Minibinder design against a Lactobacillaceae YhcH/YjgK/YiaL family protein

The site on this YhcH/YjgK/YiaL family protein from Lactobacillaceae posed a problem of mixed chemistry. It combined strand backbone available for hydrogen bonding with aromatic and aliphatic side chains, set among charges of both signs. A binder had to cover nonpolar surface while leaving the polar groups with either water or a new partner. The structures and outcomes here were computed rather than measured, so every effect on binding is a prediction.

Target sequence: MMLYATIKNIKKYHLLESKLKMVTDFLDNNDLESIEPGSLKIDGDNFFVNVLRYETQDEDKRSWESHDKYLDVHVLLDGTEGLEVTNTSEMNRVEYNDVKDKATLTGDPNVKLTLKPGEMLVCYPDDGHKTGIQVTDTPSNLKKFVFKVKL

Starting minibinder, 69 residues: MILEVKYDEDGDPKLIKFIADGEIVTVHLSYPGLPDDDVRLPYVTFPVKVNGKTKWFRYDIKKKKLREL

The predicted pose of the binder on its target:
């Protein structure tokens, strides 16, 4: 089951998910504003972050996905992002890219969230998710960190 | 000094071979969990150990240049 929290409060969940410690250590020890977009290989394929800057789009332009091999931790630094989450057991798994560890899913949203700067969403493999959704009248330009922690 | 770069099907570097501190270094890179093709990464940044020291490098994918940080 997903975790929705603030960066400030996520440490309370370390006993539930110890892999979050790598994420919170990174957030505490780095100047997040200074990190440029790109893939940052903190510990090779075991722990990395994709630093993304892109505009939100209408929901029907975004795809449902899940990841089998990684804990997927979304941290929003700037903008306003719509996200949707549904348990993968309620979704249709259409295809799986083994190289990218990306399952493409179809189905309906069960949970809808608006992520704001300083907030984060932790997605487990069972959390089918759709991200980058426009929730305001105009597209929002996002800056977000997507941490990947190998399970 | 870059000696060799190999790219995956998406055009992202999967192997970079270069010289650091007089040593030949090979790094293997992969990109699991990246967004779809409409979000392109400008950089990949990675550490290597050279003579017991951790050094950080950034590869500019478009310019094909490697820089020590």
């Amino acid at each position: 089951m997903m975790l929705y929290a603030t960066i400030k409060n996520i440490k309370k969940y370390h006993l539930l998910e110890s892999k979050l410690k790598m994420v919170t250590d990174f957030l505490d020890n780095n100047d997040l504003e200074s990190i440029e977009p790109g893939s940052l290989k903190i510990d090779g394929d075991n722990f990395f972050v994709n630093v993304l800057r892109y505009e939100t789009q209408d929901e029907d332009k975004r795809s449902w996905e899940s990841h089998d091999k990684y804990l997927d931790v979304h941290v929003l630094l700037d903008g306003t992002e719509g996200l949707e989450v549904t348990n993968t057991s309620e979704m249709n798994r259409v295809e799986y890219n083994d190289v990218k560890d990306k399952a493409t899913l179809t189905g309906d949203p069960n949970v809808k969230l608006t992520l704001k700067p300083g907030e984060m969403l932790v997605c487990y493999p069972d959390d089918g998710h759709k991200t980058g959704i426009q929730v305001t009248d105009t597209p929002s330009n996002l800056k977000k960190f997507v941490f990947k922690v190998k399970l | 000094m870059i000696l060799e770069v190999k790219y995956d099907e998406d055009g992202d570097p999967k192997l970079i071979k270069f010289i650091a501190d007089g040593e030949i270094v090979t790094v293997h890179l992969s990109y699991p969990g990246l967004p779809d093709d409409d979000v392109r990464l400008p950089y990949v940044t990675f550490p290597v150990k050279v003579n017991g020291k951790t050094k950080w490098f950034r590869y500019d994918i478009k310019k094909k240049k490697l820089r020590e940080l």

In the starting model, the binder's fourth strand paired with a target strand, with binder Y43 and T45 making backbone hydrogen bonds to the target's S39–K41 segment. The preceding binder loop, S30 through P42, spread across the site, meeting target F48, L52, Y54 and Y70 as well as several lysines. Each round made one replacement in the binder and was compared with the best design so far.

Round 1. P42D replaced the loop proline just before the fourth strand, which rested against target P37 and G38. Computed binding went down. The aspartate hardly reached either residue, and binder G33 lost its hydrogen bond to target K148. A small charged group was probably a poor substitute for a ring that both covered this surface and stiffened the loop.

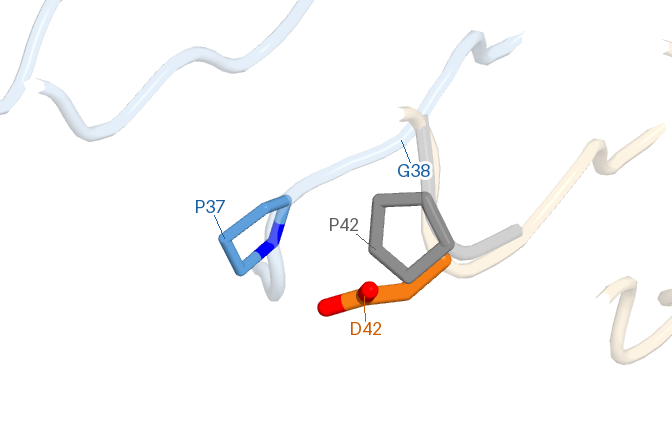
P42D beside target P37 and G38, with the old side chain in gray, the new one in orange and target residues in blue. The close-ups each come from a single predicted structure, whose polar contacts are dashed; the discussion ignores those that don't recur across predictions.

Round 2. P32E put glutamate in place of a loop proline that lay against target F48 and Y70. The predicted effect was negative. Glutamate kept both aromatic contacts, reached target K100 and D101, and made a backbone hydrogen bond to target N50. However, binder G33 lost its hydrogen bonds to target K100 and K148, suggesting that the proline had helped hold the loop in shape.

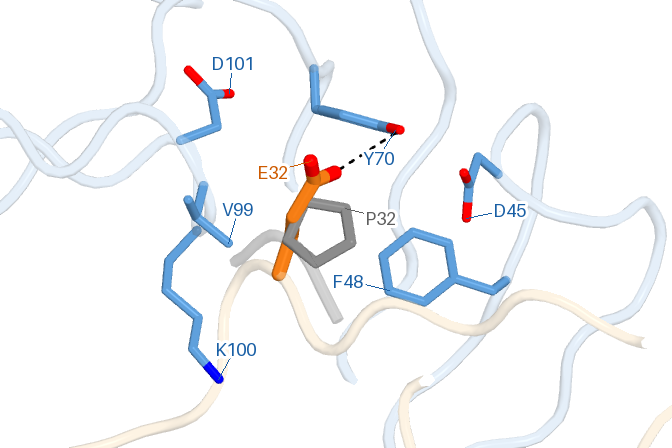
P32E with target F48, Y70, K100 and D101.

Round 3. P47I changed a fourth-strand proline that only grazed target K41 and I42. Computed binding went down sharply. Isoleucine settled against target I42, and binder Y43 gained a hydrogen bond to target E36, so the contacts did not explain the loss.

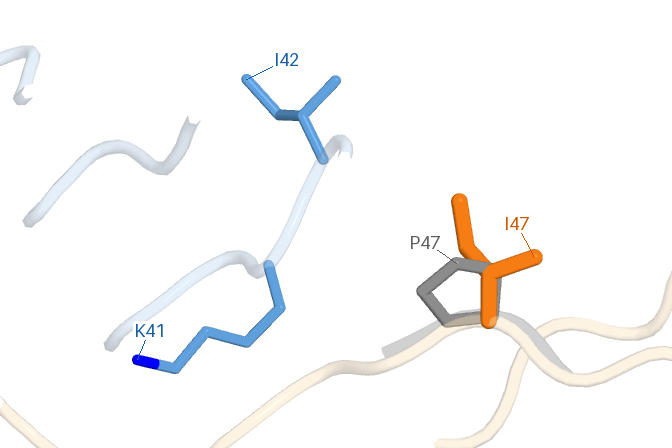
P47I beside target K41 and I42.

Round 4. Y43F removed the hydroxyl from a fourth-strand tyrosine that leaned on target E36 and paired its backbone with target S39. Computed binding was essentially unchanged, and the replacement was not kept. Phenylalanine preserved both interactions, while binder D38 gained a salt bridge to target R62. The hydroxyl appeared to contribute little.

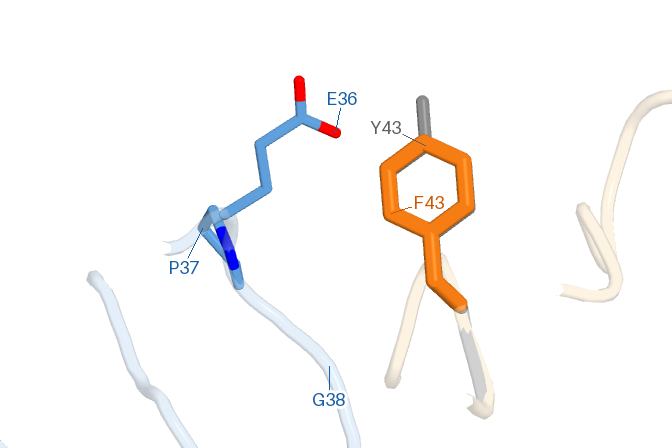
Y43F with target E36, P37 and G38.

Round 5. S30W replaced a loop serine that hydrogen-bonded to target D45 and, through its backbone, to target K41. The replacement had a negative predicted effect. Tryptophan kept the backbone bond and lay across target D45, Y70 and V99, but the hydrogen bond to D45 was gone. Covering a carboxylate while removing its polar partner may have cost more than the added packing returned.

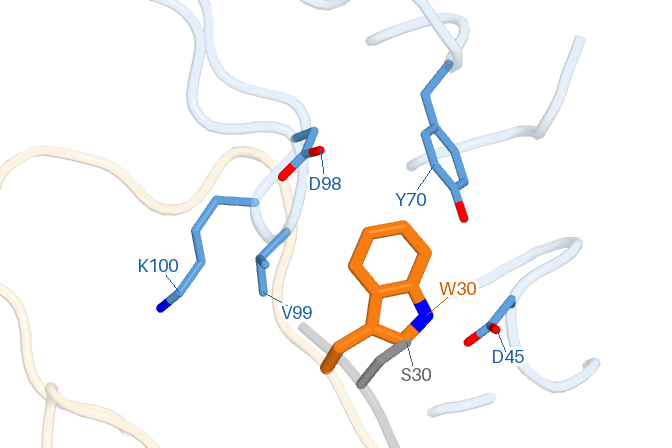
S30W near target D45, Y70 and V99.

Round 6. L41K put lysine in place of a loop leucine that sat against target G38. Computed binding went far down. The modeling produced no reliable bound arrangement, so no new contacts could be assigned. Glycine leaves its backbone open to close packing, and a charged side chain plausibly suited that surface much less well than leucine.

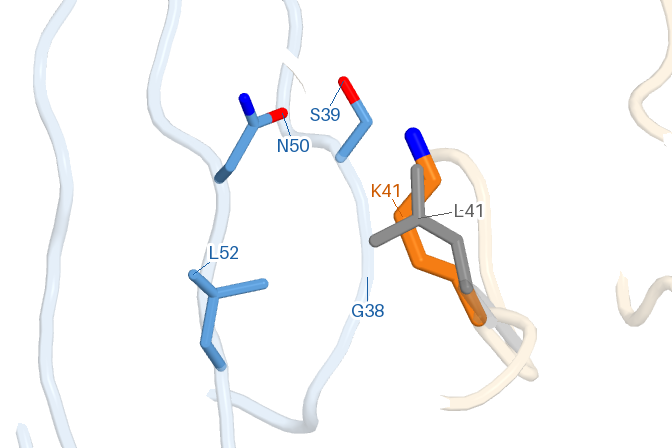
L41K with target G38, S39, N50 and L52.

Round 7. P32F exchanged the loop proline on target F48 and Y70 for phenylalanine. Computed binding went down. The new ring left both aromatic residues and met target S39 instead, and binder G33 again lost both hydrogen bonds. New salt bridges from binder D8 and D12 to target K100 apparently could not make up for the displaced loop.

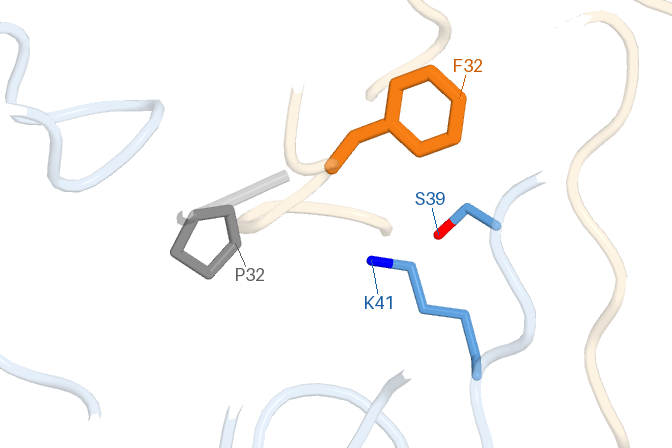
P32F near target S39 and K41, with the old binder superimposed on the new pose.

Round 8. V44L lengthened a fourth-strand side chain that touched target S39 and K41. The predicted effect was negative. Although larger, leucine left K41 and only brushed S39, and binder D36 lost its salt bridge to target K102. Valine branches close to the backbone and favors strand geometry, which may have made it the better fit where the strands paired.

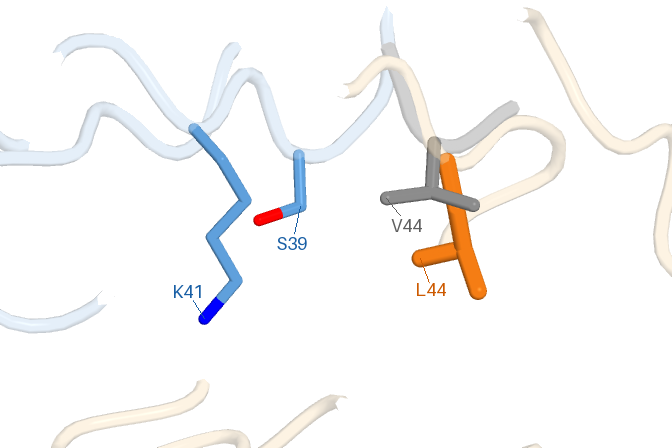
V44L beside target S39 and K41.

Round 9. P32A reduced the proline against target F48 and Y70 to alanine. Computed binding went down here too. Alanine touched target Y70 and K148 but missed F48, and the salt bridge from binder D36 to target K102 disappeared. With charged, aromatic and small residues all unfavorable, proline's particular shape and restricted backbone seemed to matter.

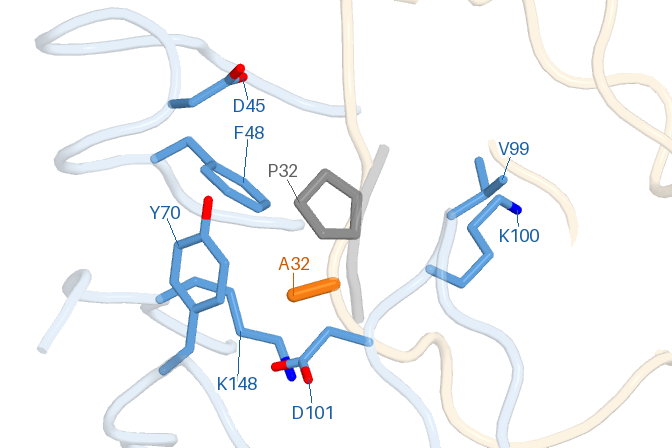
P32A with target F48, Y70 and K148.

Round 10. D12Y placed tyrosine at a binder loop position where aspartate had no consistent contact with the target. Computed binding went up, and this became the best design so far. Tyrosine made no consistent contact either, so the interface offered no direct explanation. An indirect effect on the binder's conformation or overall charge was possible.

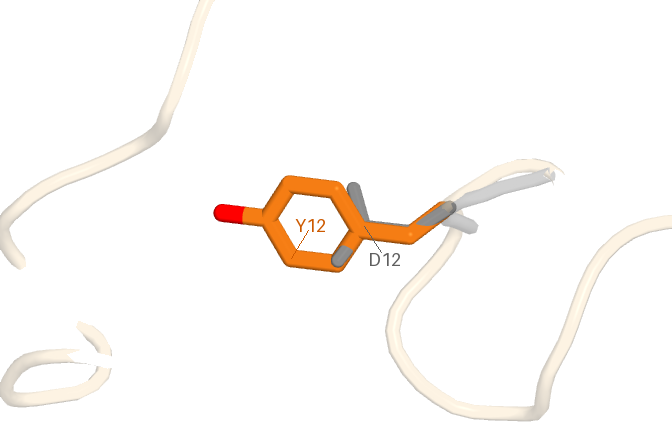
D12Y, with no target residue close enough to be drawn.

Round 11. Y43K, made with D12Y in place, replaced the tyrosine that rested on target E36 and shared a backbone hydrogen bond with target S39. The predicted effect was positive, and both replacements were carried forward. Lysine kept the backbone bond and formed a salt bridge with E36, while binder D38 gained a hydrogen bond to target Q57. Since phenylalanine had made no difference, the likely benefit was a positive charge beside the target's carboxylate.

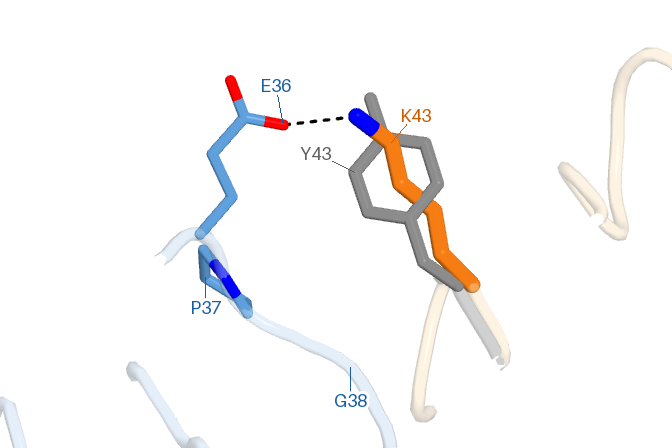
Y43K with target E36, P37 and G38.

Round 12. L15E changed a leucine in the binder's second strand that had no lasting contact with the target. The predicted effect was neutral, and leucine stayed. Glutamate likewise found no lasting partner, consistent with a position that had little role at the interface.

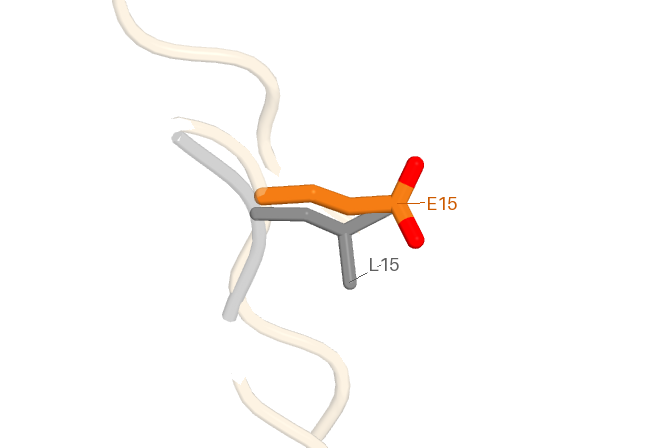
L15E, with no target residue near enough to show.

Round 13. P47I was repeated in the design carrying D12Y and Y43K, where the proline made only glancing contact with target K41. Computed binding went down, though less steeply than in round 3. Isoleucine skimmed target K41 and I42, and binder V44 lost its packing against K41. Losses in both backgrounds suggested that this proline mattered more for the strand's shape than for its own contacts.

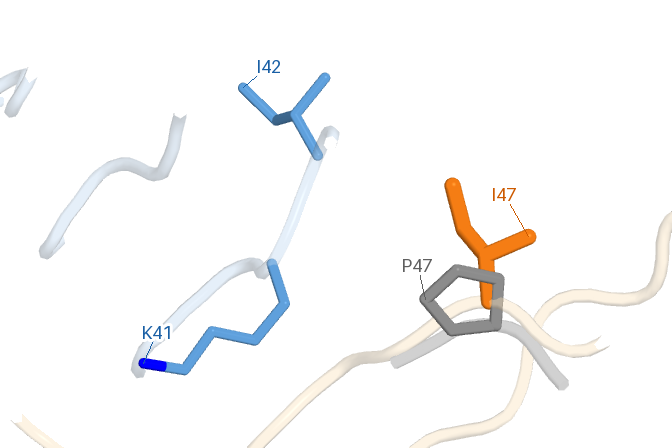
P47I next to target K41 and I42.

Round 14. G33F added an aromatic side chain to the loop glycine whose backbone hydrogen-bonded to that of target K100. The effect on predicted binding was negative. Phenylalanine lay against target H67 and K148, and its backbone bonded to target N50 instead of K100. Making room for the rigid ring probably shifted the loop at a cost that the packing did not repay.

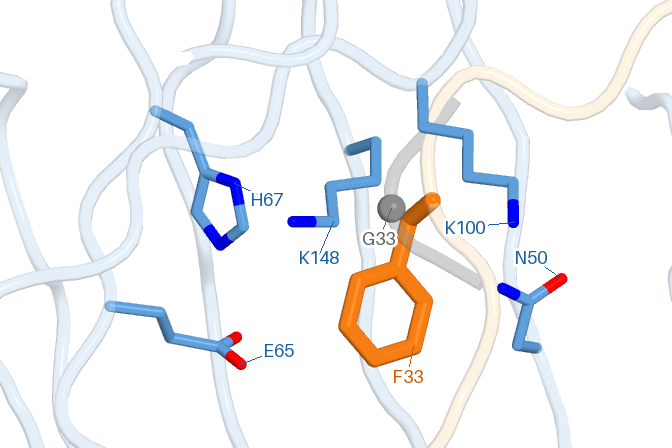
G33F with target N50, H67, K100 and K148.

Round 15. G33E put glutamate at the same glycine, the backbone partner of target K100. Computed binding stayed about level, and glycine was retained. Glutamate preserved that bond, added hydrogen bonds to target N50 and H67, touched target F48 and Y70, and formed a salt bridge with target K148. It also came close to the like charge of target D101. That repulsion, with the cost of stripping water from a carboxylate, may have canceled the gains.

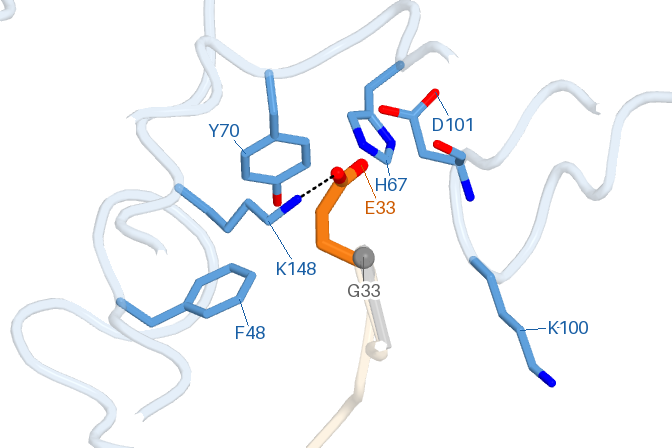
G33E among target F48, H67, Y70, K100, D101 and K148.

Round 16. P32L substituted leucine for the loop proline resting on target F48 and Y70. Computed binding went down. Leucine kept both contacts, reached target K100 and made a backbone hydrogen bond to target N50, but binder Y31 came away from target K41. Nonpolar contact with the aromatic pair was apparently not enough, which again pointed to proline's control of the loop.

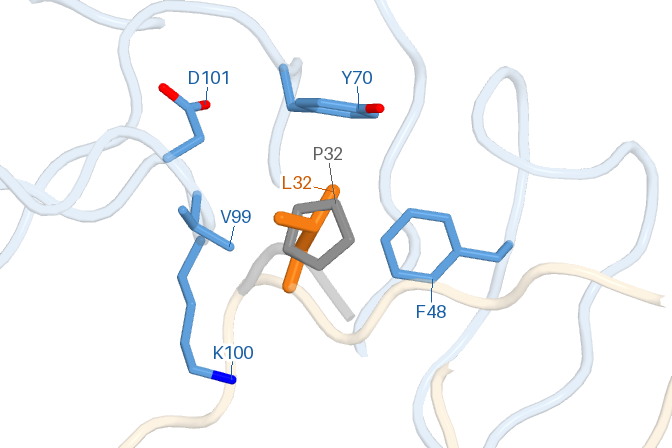
P32L with target F48, Y70 and K100.

Round 17. L29R replaced a third-strand leucine that scarcely reached target K41. The predicted effect was strongly negative. Arginine pressed against K41, and binder S30 gained a backbone hydrogen bond to target D45, neither of which accounted for the loss. A positive charge near a lysine may have been unfavorable, or leucine may have been supporting the binder's own fold.

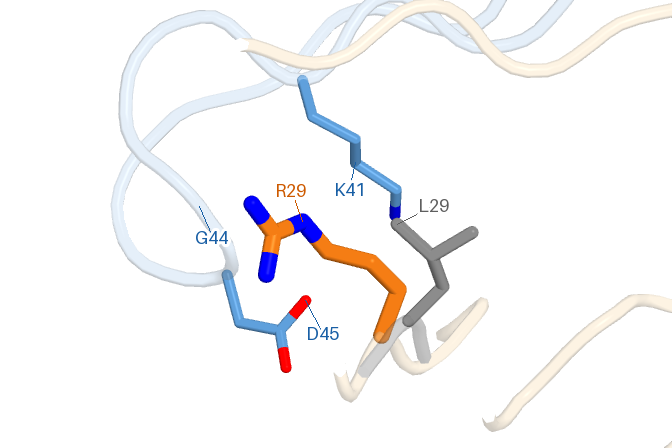
L29R near target K41, G44 and D45.

Round 18. L41M changed the loop leucine that, in the best design so far, touched both target G38 and N50. Computed binding went down. Methionine stayed on G38 and reached target S39 and L52 but left N50. Binder D36 also lost a salt bridge to target R62, and binder D38 its hydrogen bond to target Q57. The flexible, unbranched chain probably seated the loop less well, despite being nonpolar.

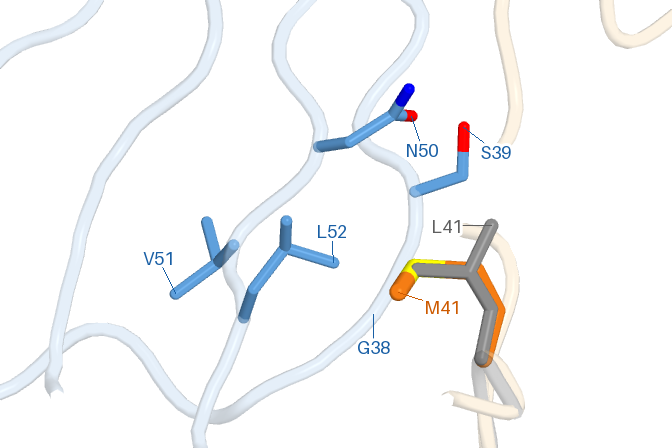
L41M with target G38, S39, N50 and L52.

Round 19. L41N put asparagine in place of the same leucine on target G38 and N50. The replacement had a large negative predicted effect. Asparagine lost both contacts and only grazed target P37, and the loop's links to target R62 and Q57 were again missing. Lysine and asparagine had each cost more than methionine, suggesting that this position needed a nonpolar side chain.

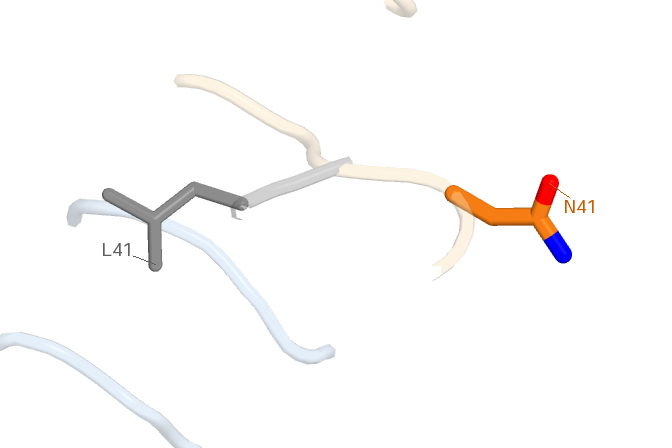
L41N, with the old binder superimposed on the new pose and no target residue close enough to be drawn.

The best design overall was the one from round 11, carrying D12Y and Y43K. Its computed binding was far above that of the starting design, and its interface was predicted with confidence.

Final sequence: MILEVKYDEDGYPKLIKFIADGEIVTVHLSYPGLPDDDVRLPKVTFPVKVNGKTKWFRYDIKKKKLREL

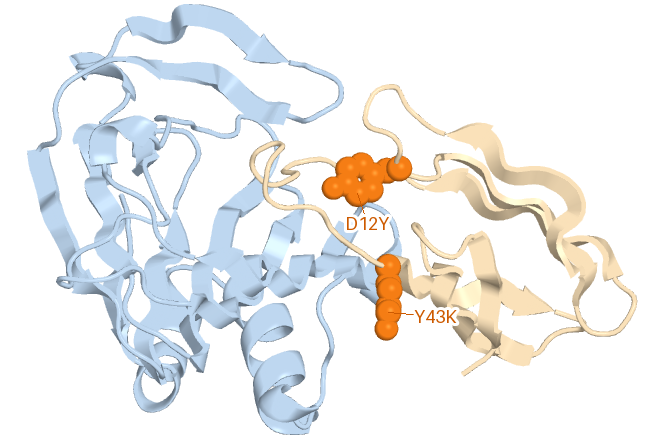
The whole final complex, with the target in pale blue, the binder in pale orange and the side chains changed by D12Y and Y43K as orange spheres.

For this target, the predictions favored a binder that paired a strand with target S39 and K41 through the backbone of binder positions 43 and 45. Along that binder strand they preferred lysine at 43, opposite target E36, valine over leucine at 44, and proline over isoleucine at 47. In the binder's long loop they favored a small hydrogen-bonding residue at 30 for target D45, proline at 32 against target F48 and Y70, leucine at 41 against target G38 and N50, and proline at 42 against target P37. Binder position 33 accepted glycine or glutamate, both of which kept the backbone bond to target K100. Tyrosine was favored at binder position 12 for reasons the contacts did not reveal.

The predictions argued most strongly against a polar or charged residue at binder position 41 and arginine at 29. They also disfavored bulky aromatic rings at 30 and 33, and every tested replacement of the prolines at 32, 42 and 47. Extra contacts alone were a poor guide to computed binding, and the one predicted gain made directly at the interface came with a complementary charge that left the backbone pairing intact.